The surface this binder covers on copper resistance protein C is a stretch of β-strands and neighbouring loops, presenting basic side chains, a few hydrophobic ones and some exposed backbone. The binder is an antibody Fv. All structures and binding effects described here are computed predictions, and none has been measured.

Target: MSPLIPSLTLVLAGLTGTAEAADDGMLTAPDPFLARKVDTPVHLAHAILVKAIPDRDATITDAPEEILLTFNEGVGNDFLALAVVDGEGKRVDNHDARLDFTDRSKLRTSVSRLTPGRYMVRYRVLSADGHVVSGKYFFQVQNP

Starting Fv: VH: QITLKESGPTLVKPTQTLTLTCTVSGFSLTSYSVHWIRQPPGKALEWLGVINSKDNKGYNAAFMSRLTITKDNSKNQVVLTMNNMDPVDTATYYCARADDFPYSFDYWGQGTLVTVSS VL: DIQMTQSPSSLSASVGDRVTITCKASQDISDFLAWYQQKPGKAPKLLIYDASSRYTGVPDRFSGSGYGTDFTFTISSLQPEDIATYFCQQSFELPLTFGQGTKLEIK

Predicted starting complex, target first:
């Protein structure tokens, strides 16, 4: 898989993300990552979660105020979702998932103070290769 | 109670445009995604596209040049438009609900058979 | 696109039998897989989501397991009302894709 998009590779992601047809109803500004498959000799892969805070399968005692995911590449804003679910299936994030303005590889959401328990983090992102992909992982909060 | 119902013509001629309406009840289109899925007689289900709670639209690439999905949240309606129908498009068309995580379809409409023939 | 391959394409079993259906994904889909039941002339019904979670109201004789590419759906003791076609669906990425189905009949 190719490494992170360099400054010239920004052209591939940006230019190829505008192929969606104009006749699909209410048109918004195109997400440069919303595109047909890149027709190139290199093999692009899906967005891959490379870092999480709290980390995947971590046990922590200081309940976080937010969840931060870092991907191997910048991701698109369309279909962006990040949720945190407690052991009873209730969402405990504040429904404010967002990409960092200057670094679209970083996806965050705020959470209310988490009580001890097991939490599922679920996400869905638009990959640079044009696929909308899902992932999930768990972490635990324990009493200090 | 949660329902979805497909409505529209059941017979179209080749080259015509199909318009189907999914009318939903018991949930908000600002909280769930609605997908269109079809099933040709005796064949596997085929996903056509989605419009999600935030109005993002996604289409199966095989149909993308001739599909449009729109919605009206106040009317509880999701509309599928499919141009240039062909006899191979004869199928039962379903609308189905999912939340954004995961895309599993917990409620389906009853389906409507659309026949494409001259 | 992710191809979903089911086996067998059809099977016959007696009431009380244990029935197993498999589904293979063409790439790793984690546990993002659902199982549906479809009776003739009816819309599909969700039975299992996330590979192993039973949907609300689904009898506990229905179960699922698997991770990655290989998934199994099991009916622990077949009942007469279980006559249907069963199929899997990956929910890992768009476009969503379905197995071709397994037609289940009672001997």
């Amino acid at each position: 898989m190719s490494p992170l998009i360099p400054s010239l590779t920004l052209v591939l992601a940006g230019l190829t993300g505008t192929a969606e047809a104009a006749d699909d109803g209410m048109l918004t500004a195109p997400d440069p990552f919303l595109a047909r498959k890149v027709d190139t000799p290199v093999h692009l892969a899906h967005a891959i979660l490379v870092k999480a805070i709290p980390d995947r399968d971590a046990t922590i005692t200081d309940a976080p105020e937010e969840i931060l995911l870092t991907f191997n590449e910048g991701v698109g804003n369309d279909f962006l979702a990040l949720a945190v679910v407690d052991g009873e299936g209730k969402r405990v994030d504040n429904h404010d998932a967002r990409l960092d303005f200057t670094d679209r590889s970083k996806l965050r959401t705020s959470v209310s103070r988490l009580t001890p328990g097991r939490y599922m983090v679920r996400y869905r992102v638009l990959s640079a290769d044009g696929h909308v992909v899902s992932g999930k992982y768990f972490f635990q909060v324990q009493n200090p | 109670q949660i329902t979805l119902k497909e409505s529209g013509p059941t017979l179209v001629k080749p080259t015509q445009t199909l318009t189907l309406t999914c009318t939903v009840s018991g949930f908000s289109l600002t909280s769930y995604s609605v997908h269109w899925i079809r099933q040709p007689p005796g064949k596997a289900l085929e996903w056509l596209g989605v419009i999600n709670s935030k109005d993002n639209k996604g289409y199966n690439a095989a149909f993308m040049s001739r599909l449009t999905i729109t919605k009206d949240n106040s009317k509880n309606q999701v509309v599928l438009t499919m141009n240039n129908m062909d006899p191979v498009d004869t199928a039962t068309y379903y609308c189905a609900r999912a939340d954004d995580f995961p895309y599993s379809f917990d409620y389906w409409g009853q389906g409507t058979l659309v026949t494409v023939s001259s | 696109d992710i191809q979903m391959t089911q086996s067998p394409s059809s099977l016959s079993a007696s009431v009380g039998d244990r029935v197993t259906i498999t589904c293979k994904a063409s790439q790793d889909i984690s546990d993002f897989l659902a199982w549906y039941q479809q009776k003739p002339g009816k819309a599909p019904k969700l039975l299992i989501y996330d590979a192993s979670s039973r949907y609300t109201g689904v009898p506990d004789r229905f179960s699922g397991s698997g991770y990655g590419t290989d998934f199994t759906f099991t009916i622990s003791s077949l009942q007469p009302e279980d006559i249907a076609t069963y199929f899997c669906q990956q929910s890992f990425e768009l476009p969503l894709t379905f197995g071709q189905g397994t037609k289940l009949e009672i001997k």

H: and L: mark the binder's heavy and light chains, and residues without a prefix are the target's. Numbering is sequential along each chain, so it may differ from antibody conventions.

In the starting design, which is the first running best, CDR-H2 meets Asp78 and Phe79, and CDR-H3 lies against Arg122 and Arg124. The light chain follows the strand from His131 to Lys136 and also reaches His46.

What H:K57S/L:L94I produces is far weaker predicted binding. H:Lys57 in CDR-H2 only grazes Phe79, whereas L:Leu94 in CDR-L3 rests against Phe79 and Val132 and hydrogen-bonds to Val132, backbone to backbone. The variant cannot be placed reliably on the target. A β-branched isoleucine may fit that spot badly, but the effects of the two substitutions cannot be separated.

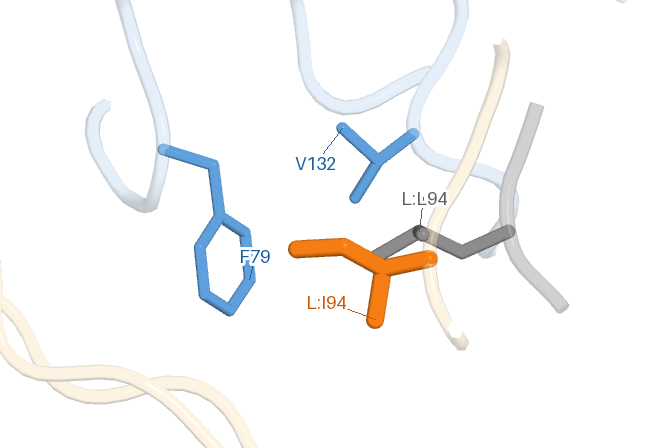
L:L94I beside Phe79 and Val132, with the old side chain in gray, the new one in orange and target residues in blue. In every panel, a dashed line is a polar contact in that particular model; only those that persist from model to model count as bonds in the text.

If the binder takes on H:K57I/H:F101D, its engagement will likely be preserved. H:Phe101 in CDR-H3 lies across Ala81, Leu82, Ala83, Arg122 and Tyr123. Aspartate instead forms salt bridges with Arg122 and Arg124 and a hydrogen bond to the Tyr123 backbone, so charge pairing plausibly compensates for lost hydrophobic contact. H:Ile57 stays peripheral, and H:Asn52 stops packing against Phe79. A tie leaves the running best in place.

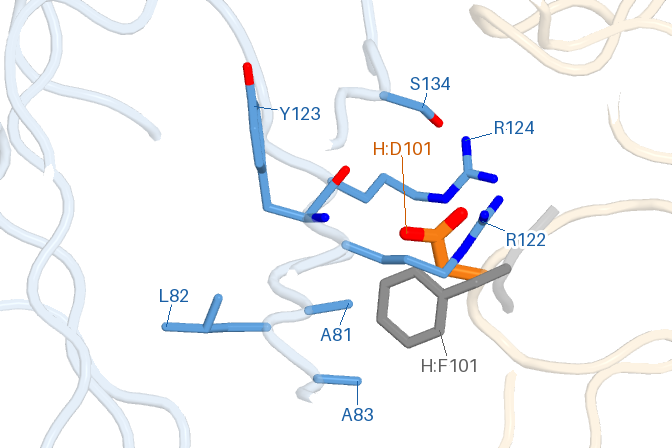
H:F101D with Ala81 to Ala83 and Arg122 to Arg124.

The H:N56Y variant should bind far less tightly than the running best. H:Asn56 in CDR-H2 nestles against Asp78 and Phe79, hydrogen-bonding to the former and to the backbone of the latter. No dependable complex emerges with tyrosine, whose ring is probably too large for such a close polar fit.

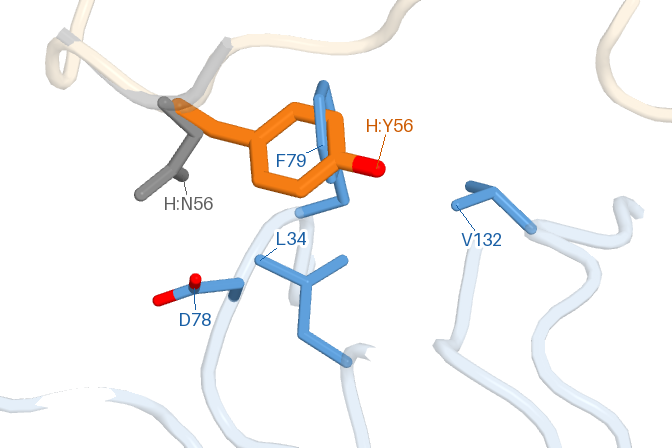
H:N56Y near Asp78 and Phe79, with the variant overlaid on the earlier design's pose.

What L:S30R produces is essentially unaltered binding in the prediction. L:Ser30 in CDR-L1 has no consistent contact, and although the binder shifts, arginine only brushes Ser134. The longer side chain apparently finds little to hold.

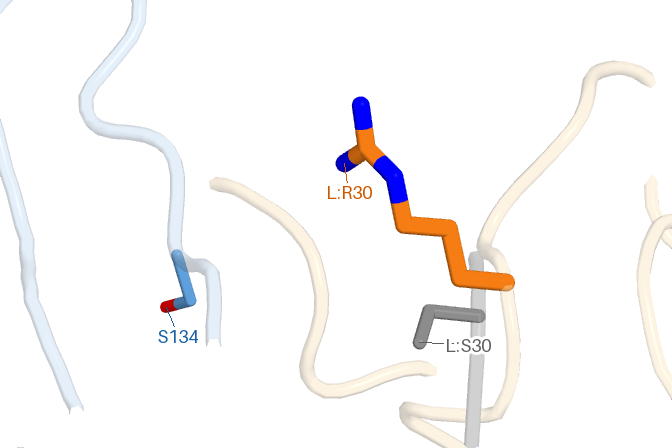
L:S30R next to Ser134.

If the binder takes on H:F101Y, its engagement will likely be severely impaired. Only a hydroxyl is added to the ring lying against Ala83 and Arg122, yet the Fv no longer docks convincingly. Since aspartate is tolerated here alongside H:K57I, polarity alone is a poor explanation. The longer, rigid side chain may simply lack room.

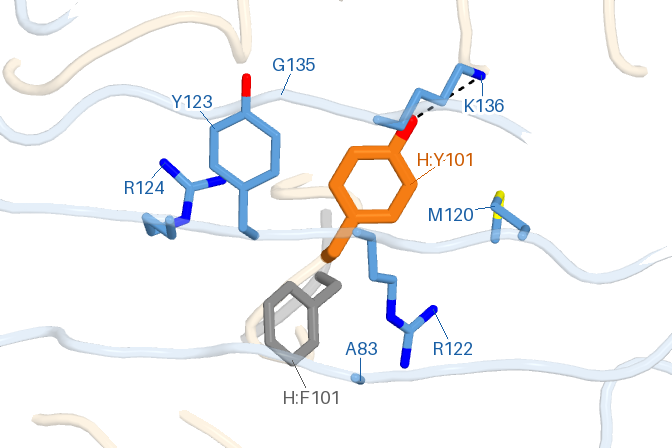
H:F101Y among target residues including Ala83, Met120, Arg122 and Arg124.

The L:E93S variant should bind less tightly than the running best. L:Glu93 in CDR-L3 hydrogen-bonds to His46 and lies along His131 and Val133, while serine manages only a glancing contact with Val132. The binder also shifts, and L:Asp50 loses its salt bridge to Lys136. Serine seems too short for this patch.

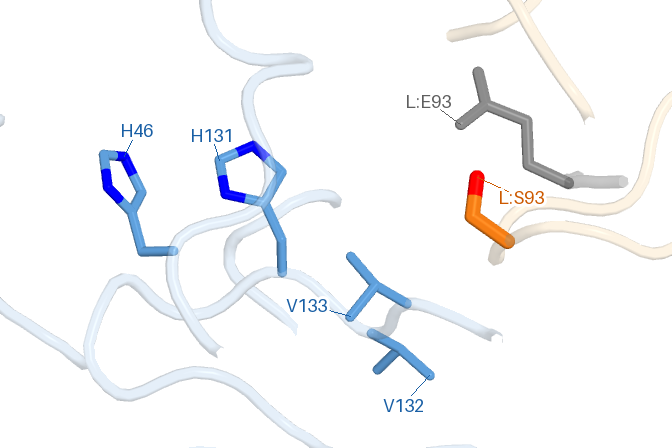
L:E93S with His46, His131, Val132 and Val133.

What L:D31Y/L:F32V produces is a large drop in predicted binding. In CDR-L1, L:Asp31 pairs with the charge of Lys136, and L:Phe32 covers Ser134, Gly135 and Lys136. The variant gives no trustworthy structure to inspect. Removing the charge, shrinking the aromatic cover or both could be responsible.

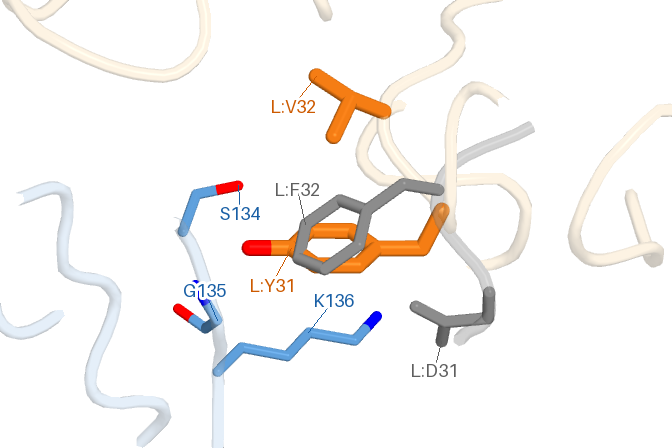
L:D31Y/L:F32V beside Ser134, Gly135 and Lys136.

If the binder takes on L:E93M, its engagement will likely be enhanced. Methionine gives up the hydrogen bond to His46 but packs against that residue as well as His131 and Val133. Elsewhere, H:Phe101 loses touch with Leu82. Together with the serine result, this suggests that the position rewards length and nonpolar surface more than charge. L:E93M is carried forward as the running best.

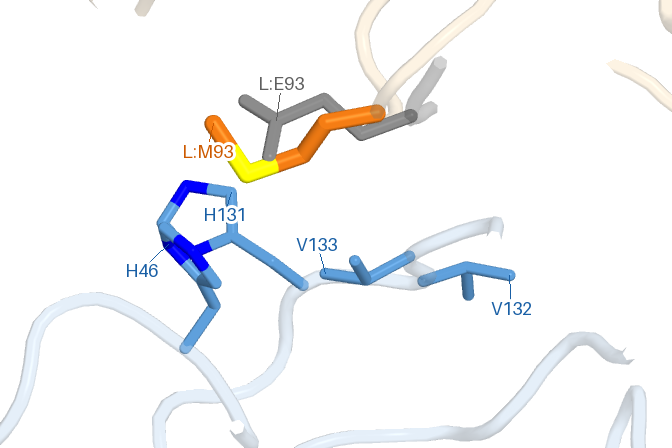
L:E93M with His46 and His131 to Val133.

The L:F92L variant should bind less tightly than this new running best. The backbone pairing between this CDR-L3 residue and Ser134 survives, with some added hydrogen bonding, but leucine does not reproduce the ring's contact with His46. That loss may account for the decline.

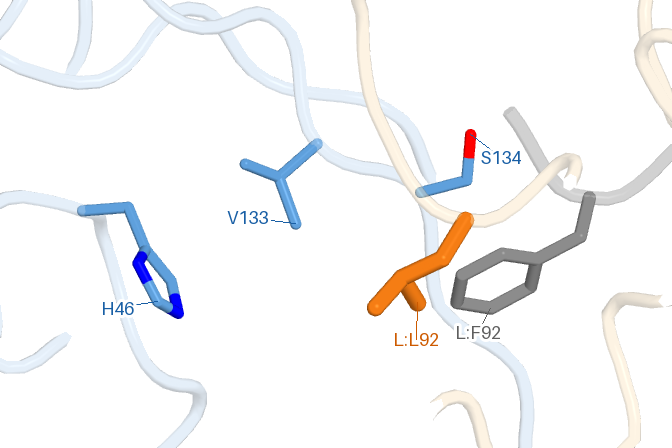
L:F92L near His46, Val133 and Ser134.

What H:F101M produces is about the same modelled affinity. Methionine keeps the contacts with Ala81, Arg122 and Tyr123 and packs against Ala83 in place of Arg124, while the backbone hydrogen bond moves from Arg122 to Arg124. A flexible hydrophobic chain seems an adequate stand-in, but the running best keeps its phenylalanine.

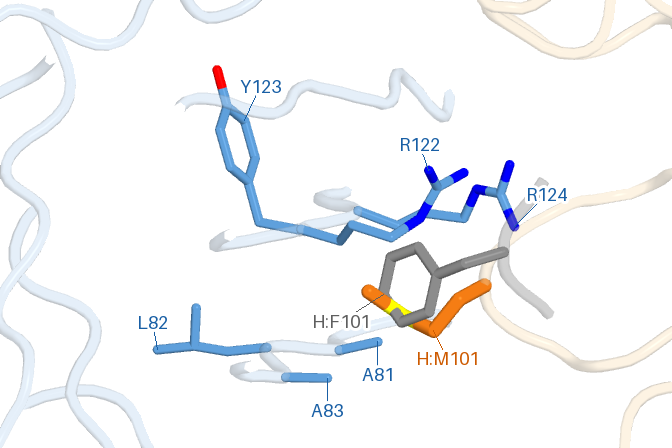
H:F101M with Ala81 to Ala83 and Arg122 to Arg124.

If the binder takes on H:P102D, its hold on the target will likely be strengthened. H:Pro102 in CDR-H3 hardly reaches Arg124, whereas aspartate sits against Arg122 and forms a salt bridge with it, the probable source of the gain. As the binder resettles, L:Phe32 meets Arg122 and the L:Ser91 backbone bonds to Ser134, while H:Phe101 leaves Ala81 and Tyr123. The running best now carries H:P102D/L:E93M.

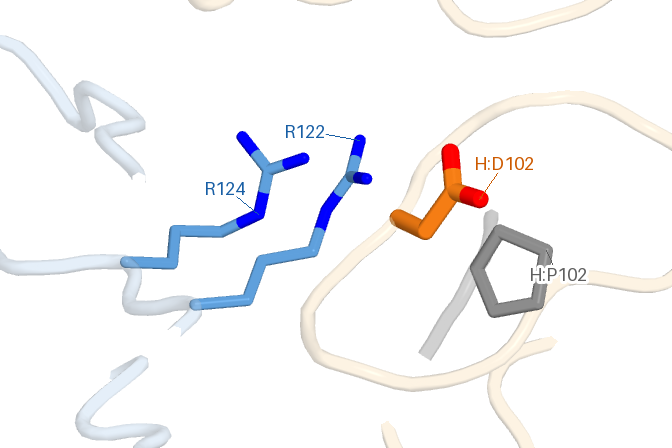
H:P102D beside Arg122 and Arg124.

The H:Y103N variant should bind about as well as the running best. H:Tyr103 in CDR-H3 leans on Arg124, and asparagine hydrogen-bonds to it instead. A shift returns H:Phe101 to Ala81 and Leu82 but undoes the recently gained L:Phe32 and L:Ser91 contacts, so gains and losses may cancel.

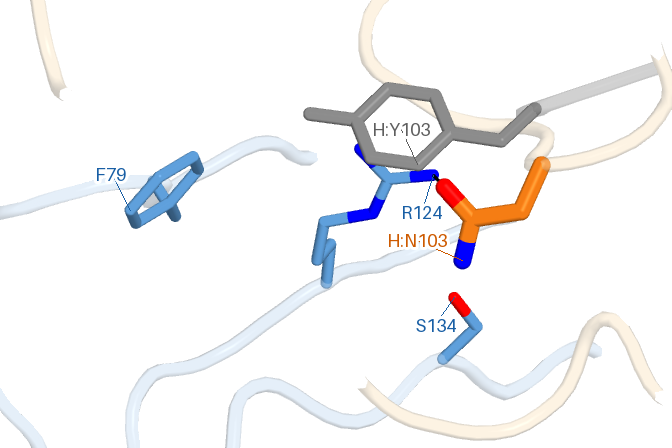
H:Y103N with Phe79, Arg124 and Ser134.

What H:N52D produces is little change in expected binding. Both asparagine and aspartate merely skim Phe79 from CDR-H2. The binder moves, bringing H:Phe101 onto Ala81 and costing H:Asn56 its hydrogen bonds to Asp78 and Phe79. The contacts do not make clear why that loss is tolerated.

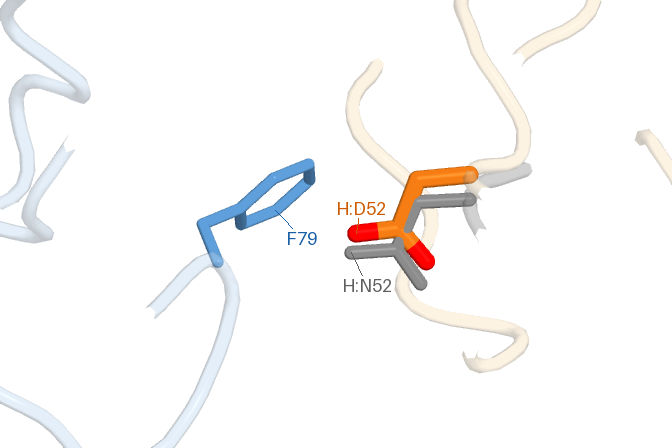
H:N52D next to Phe79.

If the binder takes on H:Y103F, its engagement will likely be maintained. The ring still rests on Arg124, which suggests that the hydroxyl is dispensable. In the adjusted complex H:Phe101 gains Ala81, while L:Phe32 parts from Arg122 and L:Met93 from His46.

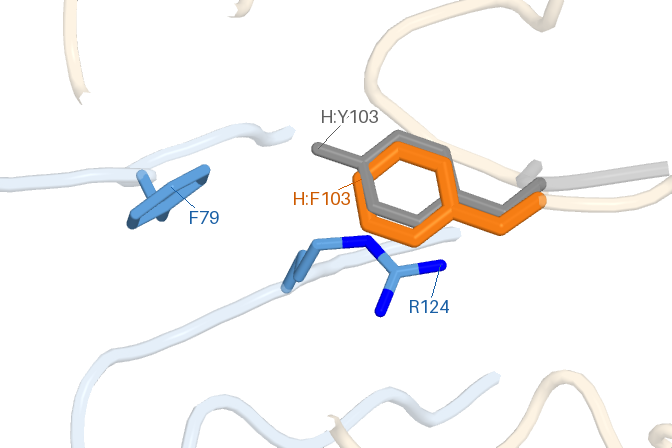
H:Y103F with Phe79 and Arg124.

The H:G58P/H:D102N variant should bind less tightly than the running best. H:Asn102 stays against Arg122 but cannot form the salt bridge. In CDR-H2, proline presses on Phe79, which glycine scarcely reaches, but as the binder shifts H:Val50 loses Phe79 and H:Asn56 its hydrogen bond to Asp78. Blaming the missing charge would agree with the H:P102D result, though the proline may also contribute.

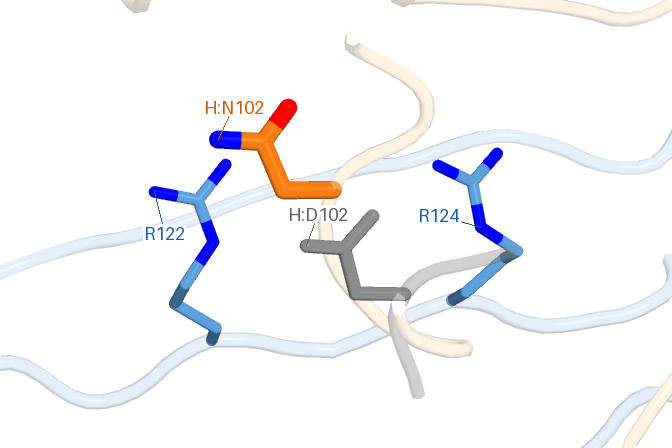
H:D102N beside Arg122 and Arg124.

What L:F92K produces is roughly unchanged predicted binding. Lysine retains the backbone pairing with Ser134 and offers a side-chain hydrogen bond to that residue's backbone in place of the ring's packing. The binder shifts, with H:Phe101 gaining Ala81 and Leu82 and L:Ser91 losing its bond to Ser134. Lysine may fare better than leucine because of its polar tip, or because in this running best L:Phe92 no longer has the His46 contact to lose.

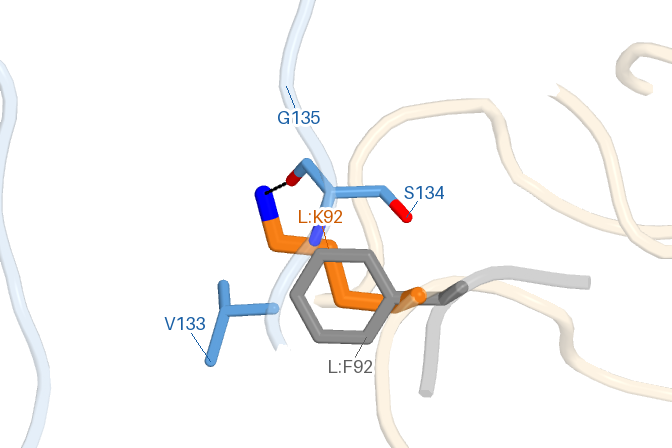
L:F92K along Val133, Ser134 and Gly135.

If the binder takes on H:N56S/L:S91N, its engagement will likely be enhanced. H:Ser56 makes the same packing contacts and hydrogen bonds with Asp78 and Phe79 as asparagine does. In CDR-L3, L:Asn91 likewise keeps the backbone hydrogen bonds to Arg124 and Ser134. These contacts do not explain the improvement, and neither substitution can be credited alone. Both are carried forward.

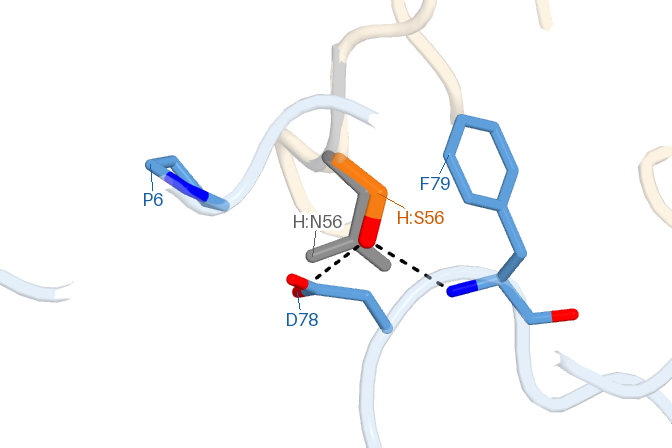
H:N56S with Pro6, Asp78 and Phe79, the previous binder overlaid on the new pose.

The best design overall is H:N56S/H:P102D/L:S91N/L:E93M. It is predicted to bind far better than the starting Fv, and its interface is modelled with confidence.

Final Fv: VH: QITLKESGPTLVKPTQTLTLTCTVSGFSLTSYSVHWIRQPPGKALEWLGVINSKDSKGYNAAFMSRLTITKDNSKNQVVLTMNNMDPVDTATYYCARADDFDYSFDYWGQGTLVTVSS VL: DIQMTQSPSSLSASVGDRVTITCKASQDISDFLAWYQQKPGKAPKLLIYDASSRYTGVPDRFSGSGYGTDFTFTISSLQPEDIATYFCQQNFMLPLTFGQGTKLEIK

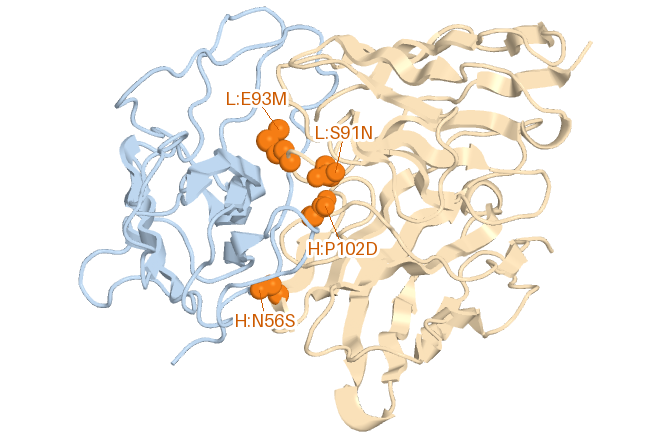
The whole final complex, with the target in pale blue, the binder in pale orange and side chains that differ from the start as orange spheres.

For this target, the predictions favor acidic side chains facing the basic ones: H:Asp102 at Arg122, L:Asp31 at Lys136, and L:Asp50 reaching both. They also favor a CDR-L3 whose backbone bonds to Val132 and Ser134, with a long nonpolar side chain at L:93 over His131 and Val133. H:56 is best kept small and able to hydrogen-bond to Asp78 and Phe79. L:Leu94 against Phe79 and Val132, and L:Phe32 over Ser134 to Lys136, look worth preserving, although the evidence for each comes from a paired substitution.

There is more latitude at H:101, which accepts methionine or, in a paired variant, aspartate, and at H:103, where either a ring or a hydrogen-bonding amide serves Arg124. L:92 tolerates lysine as well as phenylalanine. The predictions argue against tyrosine at H:56 or H:101, serine at L:93 and leucine at L:92, and, less certainly, against removing the negative charge at H:102 or L:31.